Researcher: The target is a J domain-containing protein from Frankia: MGAKPSLYEVLGVPPDATADQIRHAYRAAARRTHPDAGGSAPAFARVNVAYRVLGDPGLRRRYDLRLADPGRPRTAGPSHPPTGSHHPQAGPYPPGGPHSPGERQAPP

The starting minibinder is: PPPSAASAAAIKAFKEFIRYYIQVLKEILGDDEDYFKRLKKYLKWVKGRYKDYFSEEEFEEIIKKVYKEAQ

A model of the two together, with the target as the first chain:
């Protein structure tokens, strides 16, 4: 019975959040969940994945479609448009640095 | 002198991130060719970022294990 939180719930934003609201929520959640700030690796991972998906317009659209119809099987998918014509500099955390807590780089 | 403990926590967080991201991508894209293309592109970038902390063999084992668990 354990329902997984939506990616929006992971960031603490409503599903109609703007890209700016998602970015702000991501930055706050990433600071709180970072292992070097006393957070946990699983929580930090969930926050970063949420931003990786919701910060990409193509992935966000597909995620929203899955939320609306979770049982729908996937047929042939269209090619993705280029991501993030306006991607924030902070970006998702991959573990971007080799153990510099604080500064991270976004993956492409 | 002990190894970097801070880097161990970051590596663990990174492994959790890869596992969850693969899972979410599979859910969103399914068996779509775009899923494998995005996963491949991302893993290539990750390999470059972590080359100093994982041998190529270690990295491939981590990716294979995570990919199988996301099945």

Modeller: All structures and outcomes discussed here are computed predictions, not measurements.

Researcher: What happens on changing the binder's phenylalanine 17 to tyrosine and tyrosine 50 to leucine?

Modeller: Predicted binding is about the same, so the starting design remains the baseline. The binder shifts, and Tyr17 in its first helix keeps target Asn48 and Val49 but leaves Ala45 and Arg52. In the second helix, Leu50 gives up the tyrosine's packing and backbone hydrogen bond with target Pro95, suggesting these are dispensable.

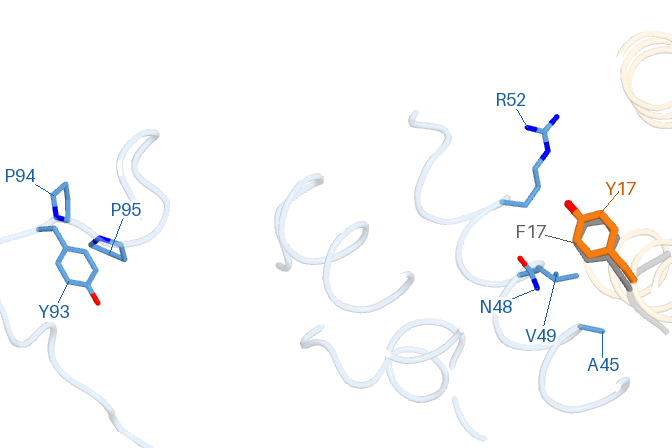
Phenylalanine 17 to tyrosine, with the old side chain gray, the new one orange, and target residues including Asn48, Val49 and Arg52 blue. The close-ups each come from a single predicted structure, whose polar contacts are dashed; the text counts only contacts that most of the models share.

Researcher: And tyrosine 20 to valine, tyrosine 21 to phenylalanine, lysine 41 to histidine and tyrosine 53 to isoleucine?

Modeller: The prediction hardly changes, and the baseline stays. In a shifted pose, Val20 touches target Val49 but no longer Arg46. Phe21, lacking a hydroxyl, loses the hydrogen bond to target Arg52 while still lying against it and Val49. Ile53 loses target Pro98, and position 41 remains out of contact.

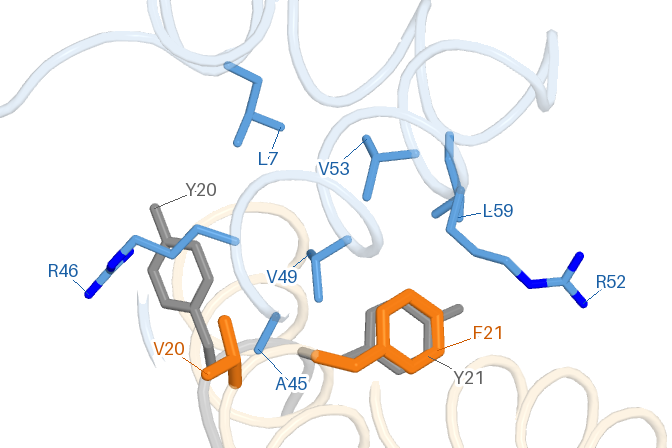
Tyrosine 21 to phenylalanine and tyrosine 20 to valine, near target Arg46, Val49 and Arg52.

Researcher: What about lysine 12 to alanine with tryptophan 45 to glutamate?

Modeller: That is a predicted gain, and it becomes the baseline. The local contacts don't explain it: Ala12 loses target Ala41, and Glu45, replacing a tryptophan with no lasting contact, sits near the target's similarly charged Asp56. The binder does move, however, bringing its Asp31 into a salt bridge with target Arg66 and its Tyr42 against target Leu59, which may help.

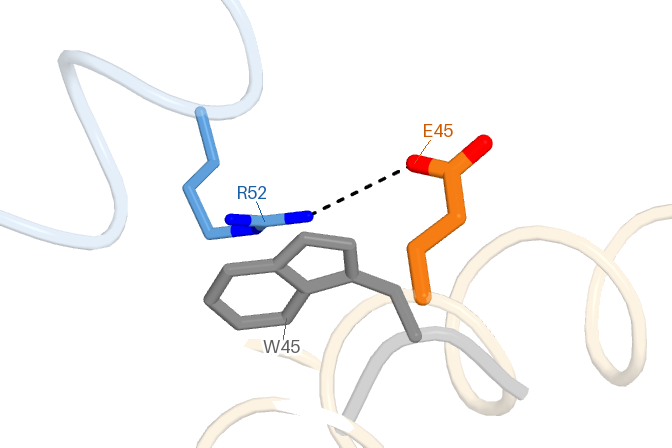
Tryptophan 45 to glutamate near target Arg52, with the old binder laid onto the new pose.

Researcher: How about valine 24 to alanine, leucine 25 to tyrosine, isoleucine 28 to valine and tyrosine 42 to phenylalanine?

Modeller: The predicted loss is large. In the baseline, Val24 meets target Val49, Leu25 and Tyr42 meet target Leu59, and Ile28 nestles among target Leu59, Arg62, Tyr63 and Arg66. Resizing several of these side chains may spoil the fit, but the variant cannot be placed reliably, so its contacts are unknown.

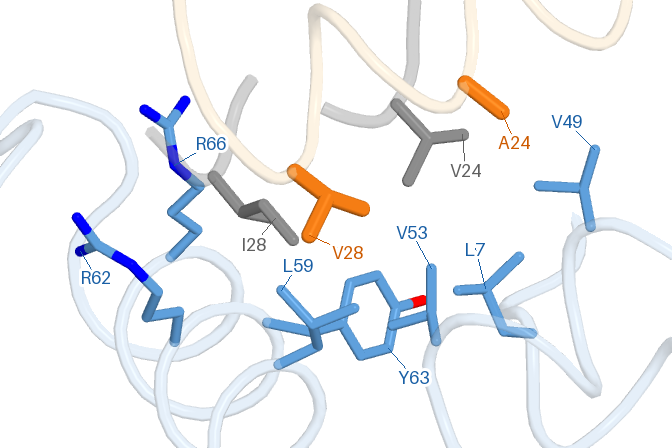
Isoleucine 28 to valine and valine 24 to alanine, with target Val49, Leu59, Arg62 and Tyr63.

Researcher: And alanine 13 to isoleucine with valine 24 to alanine?

Modeller: This pair gives a predicted loss. Ala13 only grazes target Ala41, whereas Ile13 reaches target Pro35, Ala41 and Phe44. Meanwhile Ala24 scarcely reaches target Val49, and binder Asp31 loses its salt bridge. The lost contacts may outweigh the new ones, though neither substitution is isolated.

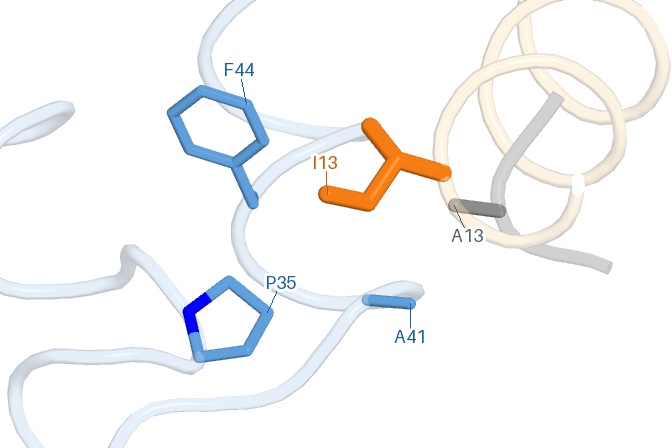
Alanine 13 to isoleucine beside target Pro35, Ala41 and Phe44.

Researcher: What comes of phenylalanine 17 to tyrosine with aspartate 32 to alanine?

Modeller: It is another predicted loss. Tyr17 trades target Arg52 for Ala45, and Ala32, in a loop, cannot keep the aspartate's salt bridge to target Arg62. As the binder moves, its Asp31 also leaves target Arg66, although its Arg38 pairs with target Asp56.

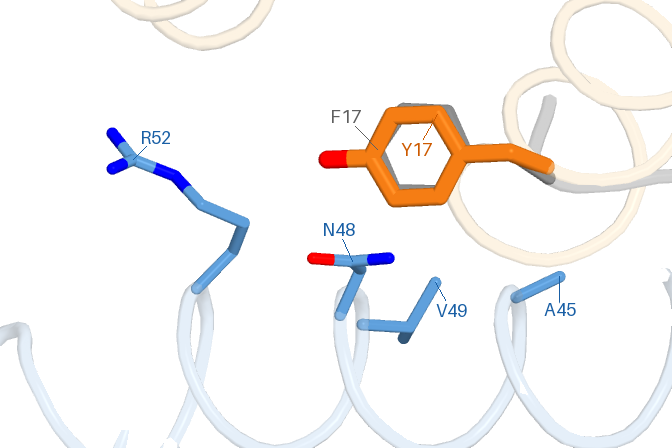
Phenylalanine 17 to tyrosine among target Ala45, Asn48, Val49 and Arg52.

Researcher: And phenylalanine 17 to asparagine, aspartate 32 to serine, lysine 37 to arginine and lysine 64 to arginine?

Modeller: A predicted gain carries all four into the baseline. Asn17 touches target Ala45 in place of Asn48, Val49 and Arg52. Ser32 loses the bridge to target Arg62, and neither new arginine makes lasting contact. The pose changes, with binder Arg38 meeting target Asp56 and Leu59, and binder Tyr42 meeting target Arg52. The previous variant has those contacts too, so they cannot alone explain the gain.

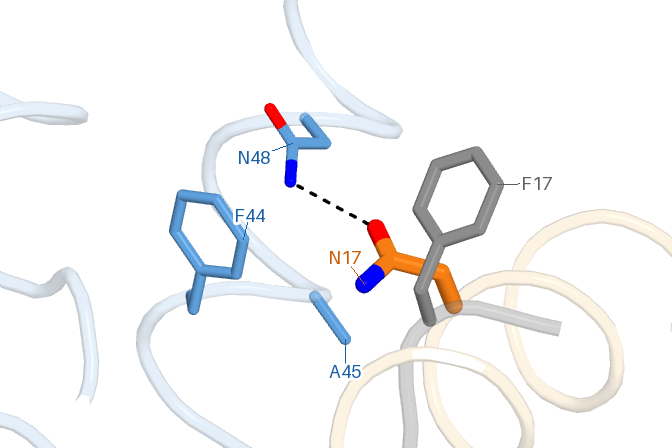
Phenylalanine 17 to asparagine near target Phe44, Ala45 and Asn48, with the old binder laid onto the new pose.

Researcher: What about valine 46 to glutamine and phenylalanine 59 to alanine?

Modeller: Predicted binding stays roughly level, and neither is kept. The pose shifts, but these positions, in the binder's second and third helices, have no stable target contact before or after.

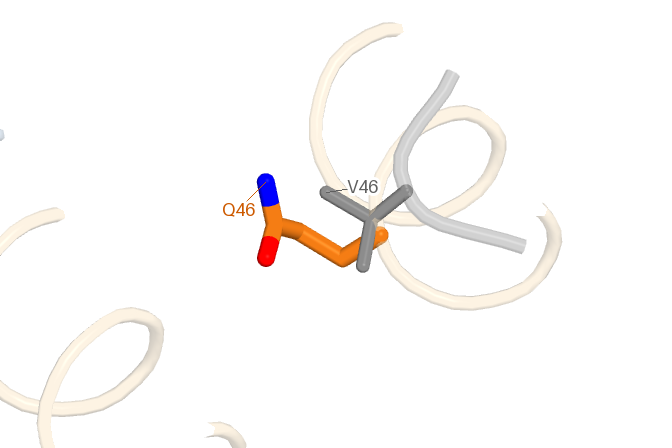
Valine 46 to glutamine, with no target residue close enough to draw.

Researcher: How do proline 3 to methionine, asparagine 17 to methionine, arginine 38 to methionine and arginine 49 to leucine fare?

Modeller: Together they bring a predicted loss. Met38 still rests on target Leu59 but has no charge to pair with target Asp56, a plausible cause. Met17 touches target Ala45 as asparagine does, and position 3 stays out of contact. Leu49 removes a positive charge near target Arg52, apparently without making up the difference.

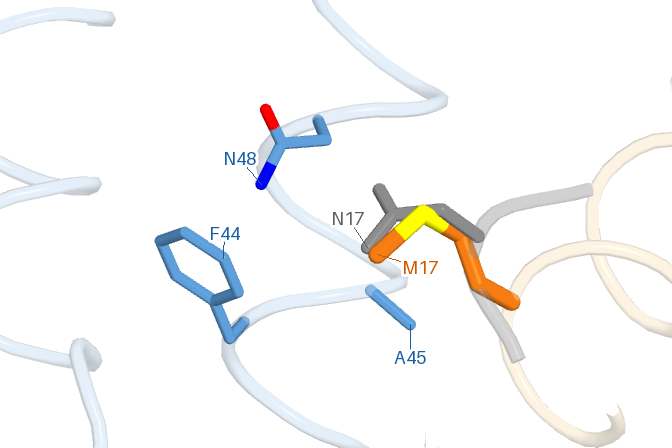
Asparagine 17 to methionine beside target Phe44, Ala45 and Asn48.

Researcher: And tyrosine 21 to leucine with arginine 49 to alanine?

Modeller: A loss is predicted. Binder Tyr21 spans target Val49 and Arg52, while leucine reaches only Val49. A flat ring may suit the arginine's flat charged end better. The loss comes despite Ala49 removing a like charge near target Arg52, and binder Tyr20 and Val24 picking up target Leu7.

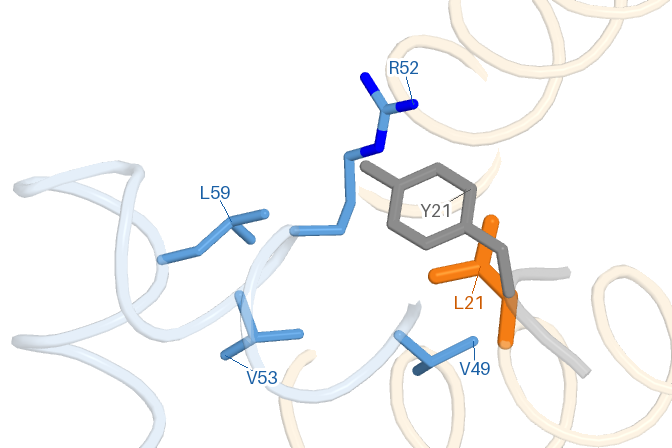
Tyrosine 21 to leucine near target Val49, Arg52, Val53 and Leu59.

Researcher: What if tyrosine 21 to leucine comes with isoleucine 28 to valine?

Modeller: That also gives a predicted loss. Leu21 again misses target Arg52. In a shifted pose, the shorter Val28 keeps target Arg62 and Tyr63 but swaps Val53 for Leu59, which binder Leu25 no longer touches. The first helix probably fits less snugly.

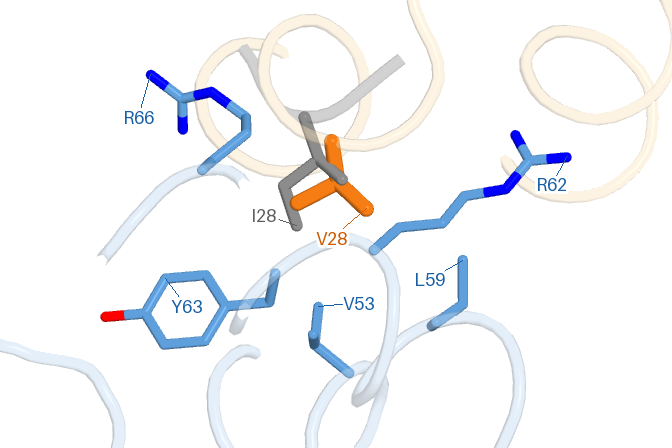
Isoleucine 28 to valine among target Val53, Leu59, Arg62 and Tyr63.

Researcher: And alanine 12 to methionine, leucine 29 to lysine, tyrosine 42 to phenylalanine and arginine 49 to glutamate?

Modeller: This variant shows a large predicted loss. Leu29 lies against target Leu59 and Arg62, whereas Lys29 only brushes Arg62, so replacing hydrophobic packing with a positive charge may be costly. Phe42 keeps target Arg52 and adds Val49, Glu49 hardly reaches that arginine, and Met12 makes no lasting contact. Binder Tyr21 and Ile28 also lose target Arg52 and Val53, respectively.

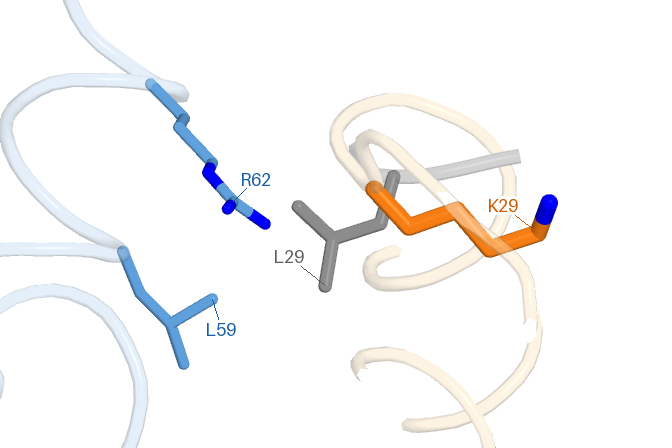
Leucine 29 to lysine beside target Leu59 and Arg62.

Researcher: What about alanine 13 to isoleucine, aspartate 34 to glutamate, lysine 41 to arginine and glycine 48 to glutamate?

Modeller: The result is a predicted gain and a new baseline. Ile13 extends the alanine's contact with target Ala41 to Pro35 and Phe44, this time with binder Val24 intact. Glu34 preserves the salt bridge to target Arg62, while positions 41 and 48 make no stable contact. Both the added hydrophobic packing and the replacement of a flexible glycine in a helix could contribute.

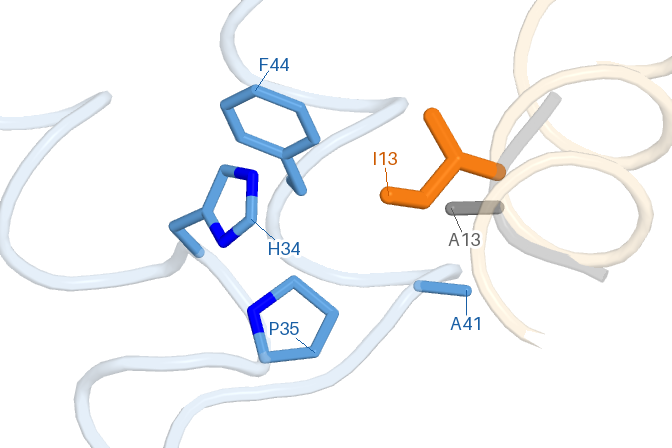
Alanine 13 to isoleucine with target His34, Pro35, Ala41 and Phe44.

Researcher: And alanine 12 to asparagine, tyrosine 21 to leucine, isoleucine 28 to valine and glutamate 45 to valine?

Modeller: They amount to a predicted loss. In this baseline Glu45 forms a salt bridge with target Arg52, which valine cannot make, and Val28 loses target Val53. Either could matter. Leu21 retains both target Val49 and Arg52 here, and position 12 still only skims target Ala41.

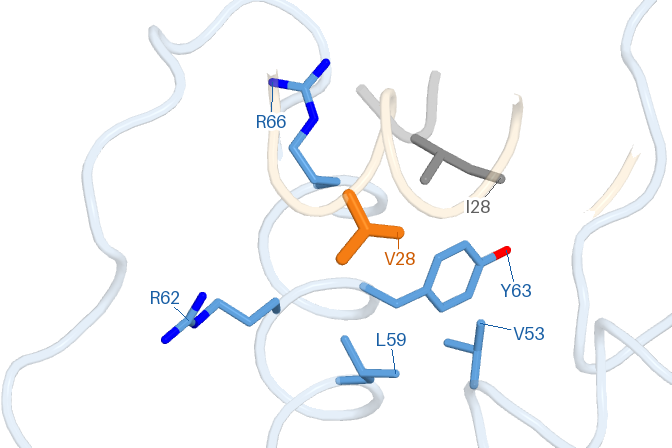
Isoleucine 28 to valine near target Val53, Arg62 and Tyr63.

Researcher: How about leucine 43 to glutamine with valine 46 to glutamine?

Modeller: A gain is predicted, and both join the baseline. The pose shifts, yet neither second-helix position holds a target contact before or after, so the contacts offer no explanation.

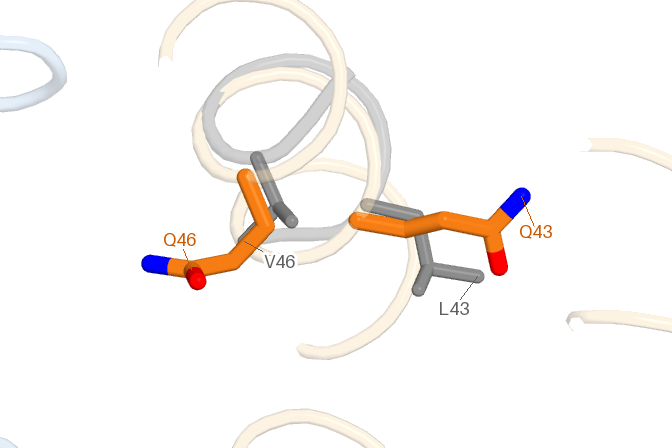
Leucine 43 to glutamine and valine 46 to glutamine, with the old binder laid onto the new pose and no target residue near enough to draw.

Researcher: What follows from arginine 38 to leucine, arginine 41 to serine, glutamate 45 to isoleucine and tyrosine 53 to lysine?

Modeller: A large predicted loss follows. Leu38 keeps target Leu59 but loses the salt bridge to Asp56, and Ile45 loses the one to target Arg52. The binder shifts, and its Leu25 and Leu29 leave target Leu59. These changes probably outweigh Ser41 removing a like charge near target Arg52. Position 53 stays out of contact.

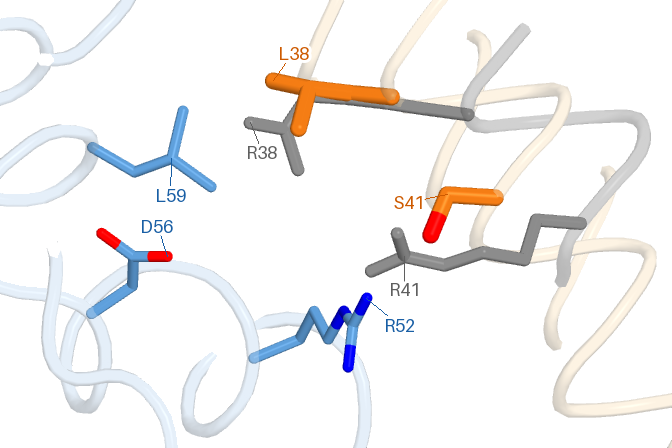
Arginine 38 to leucine and arginine 41 to serine, near target Arg52, Asp56 and Leu59.

Researcher: And alanine 10 to methionine with glutamate 45 to arginine?

Modeller: Here too the predicted loss is large. The salt bridge to target Arg52 disappears, the pose shifts, and Arg45 finds no stable partner. Position 10 is out of contact either way, making the charge reversal the likelier cause.

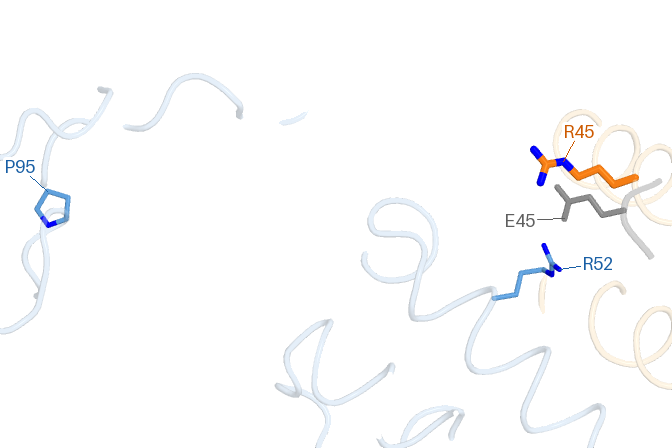
Glutamate 45 to arginine with target Arg52 and Pro95.

Researcher: What about isoleucine 13 to leucine, glutamate 16 to arginine, tyrosine 20 to phenylalanine and leucine 29 to tyrosine?

Modeller: They produce a large predicted loss. In the baseline, Ile13 covers target His34, Pro35, Ala41 and Phe44; Glu16 meets target Ala41 and Pro42; Tyr20 meets target Arg46 and Val49; and Leu29 meets target Leu59 and Arg62. The variant has no trustworthy pose, so the responsible substitution cannot be identified.

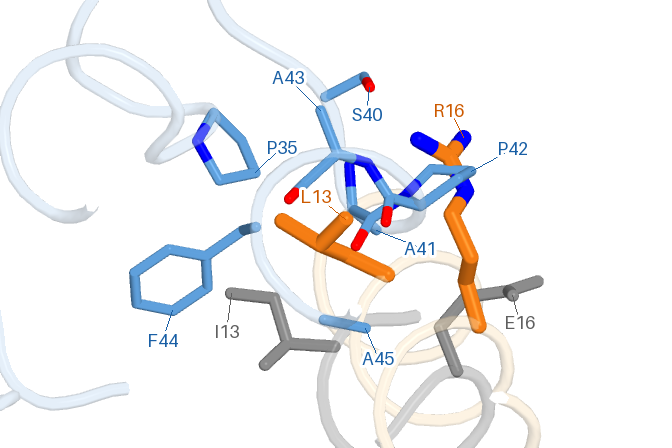
Isoleucine 13 to leucine and glutamate 16 to arginine near target Pro35, Ala41, Pro42 and Phe44, with the variant laid onto the earlier design's pose.

Researcher: Which design is best overall?

Modeller: The baseline that adds Gln43 and Gln46 is best, with a large predicted gain over the start and a confidently modelled interface. It also carries Ala12, Ile13, Asn17, Ser32, Glu34, Arg37, Arg41, Glu45, Glu48 and Arg64.

Its sequence is: PPPSAASAAAIAIFKENIRYYIQVLKEILGDSEEYFRRLKRYQKEQKERYKDYFSEEEFEEIIRKVYKEAQ

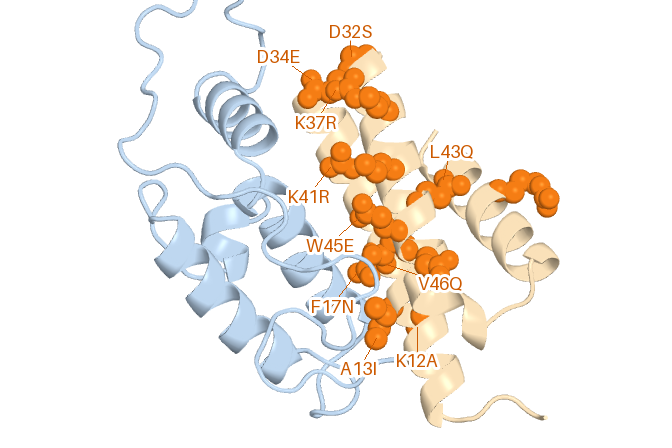
The whole final complex, with the target pale blue, the binder pale orange, and side chains that differ from the start as orange spheres.

Researcher: What does this target want from a binder?

Modeller: The predictions favor a largely hydrophobic face on the binder's first helix: Ile13 against target Pro35, Ala41 and Phe44, an aromatic ring at 21 across target Val49 and Arg52, and Val24, Leu25, Ile28 and Leu29 over the target surface around Val49, Val53, Leu59 and Tyr63. Position 17 can be small and polar, with Asn17 hydrogen bonding to target Asn48 in the final design.

Around that face, they favor complementary charges: binder Glu27 with target Lys4, Glu34 with target Arg62, Arg38 with target Asp56, and Glu45 with target Arg52.

They disfavor shrinking binder positions 24 or 28, leucine at 21, lysine or tyrosine at 29, and removing the positive charge at 38 or the negative one at 45. Every variant combines substitutions, so these preferences for individual positions remain inferences.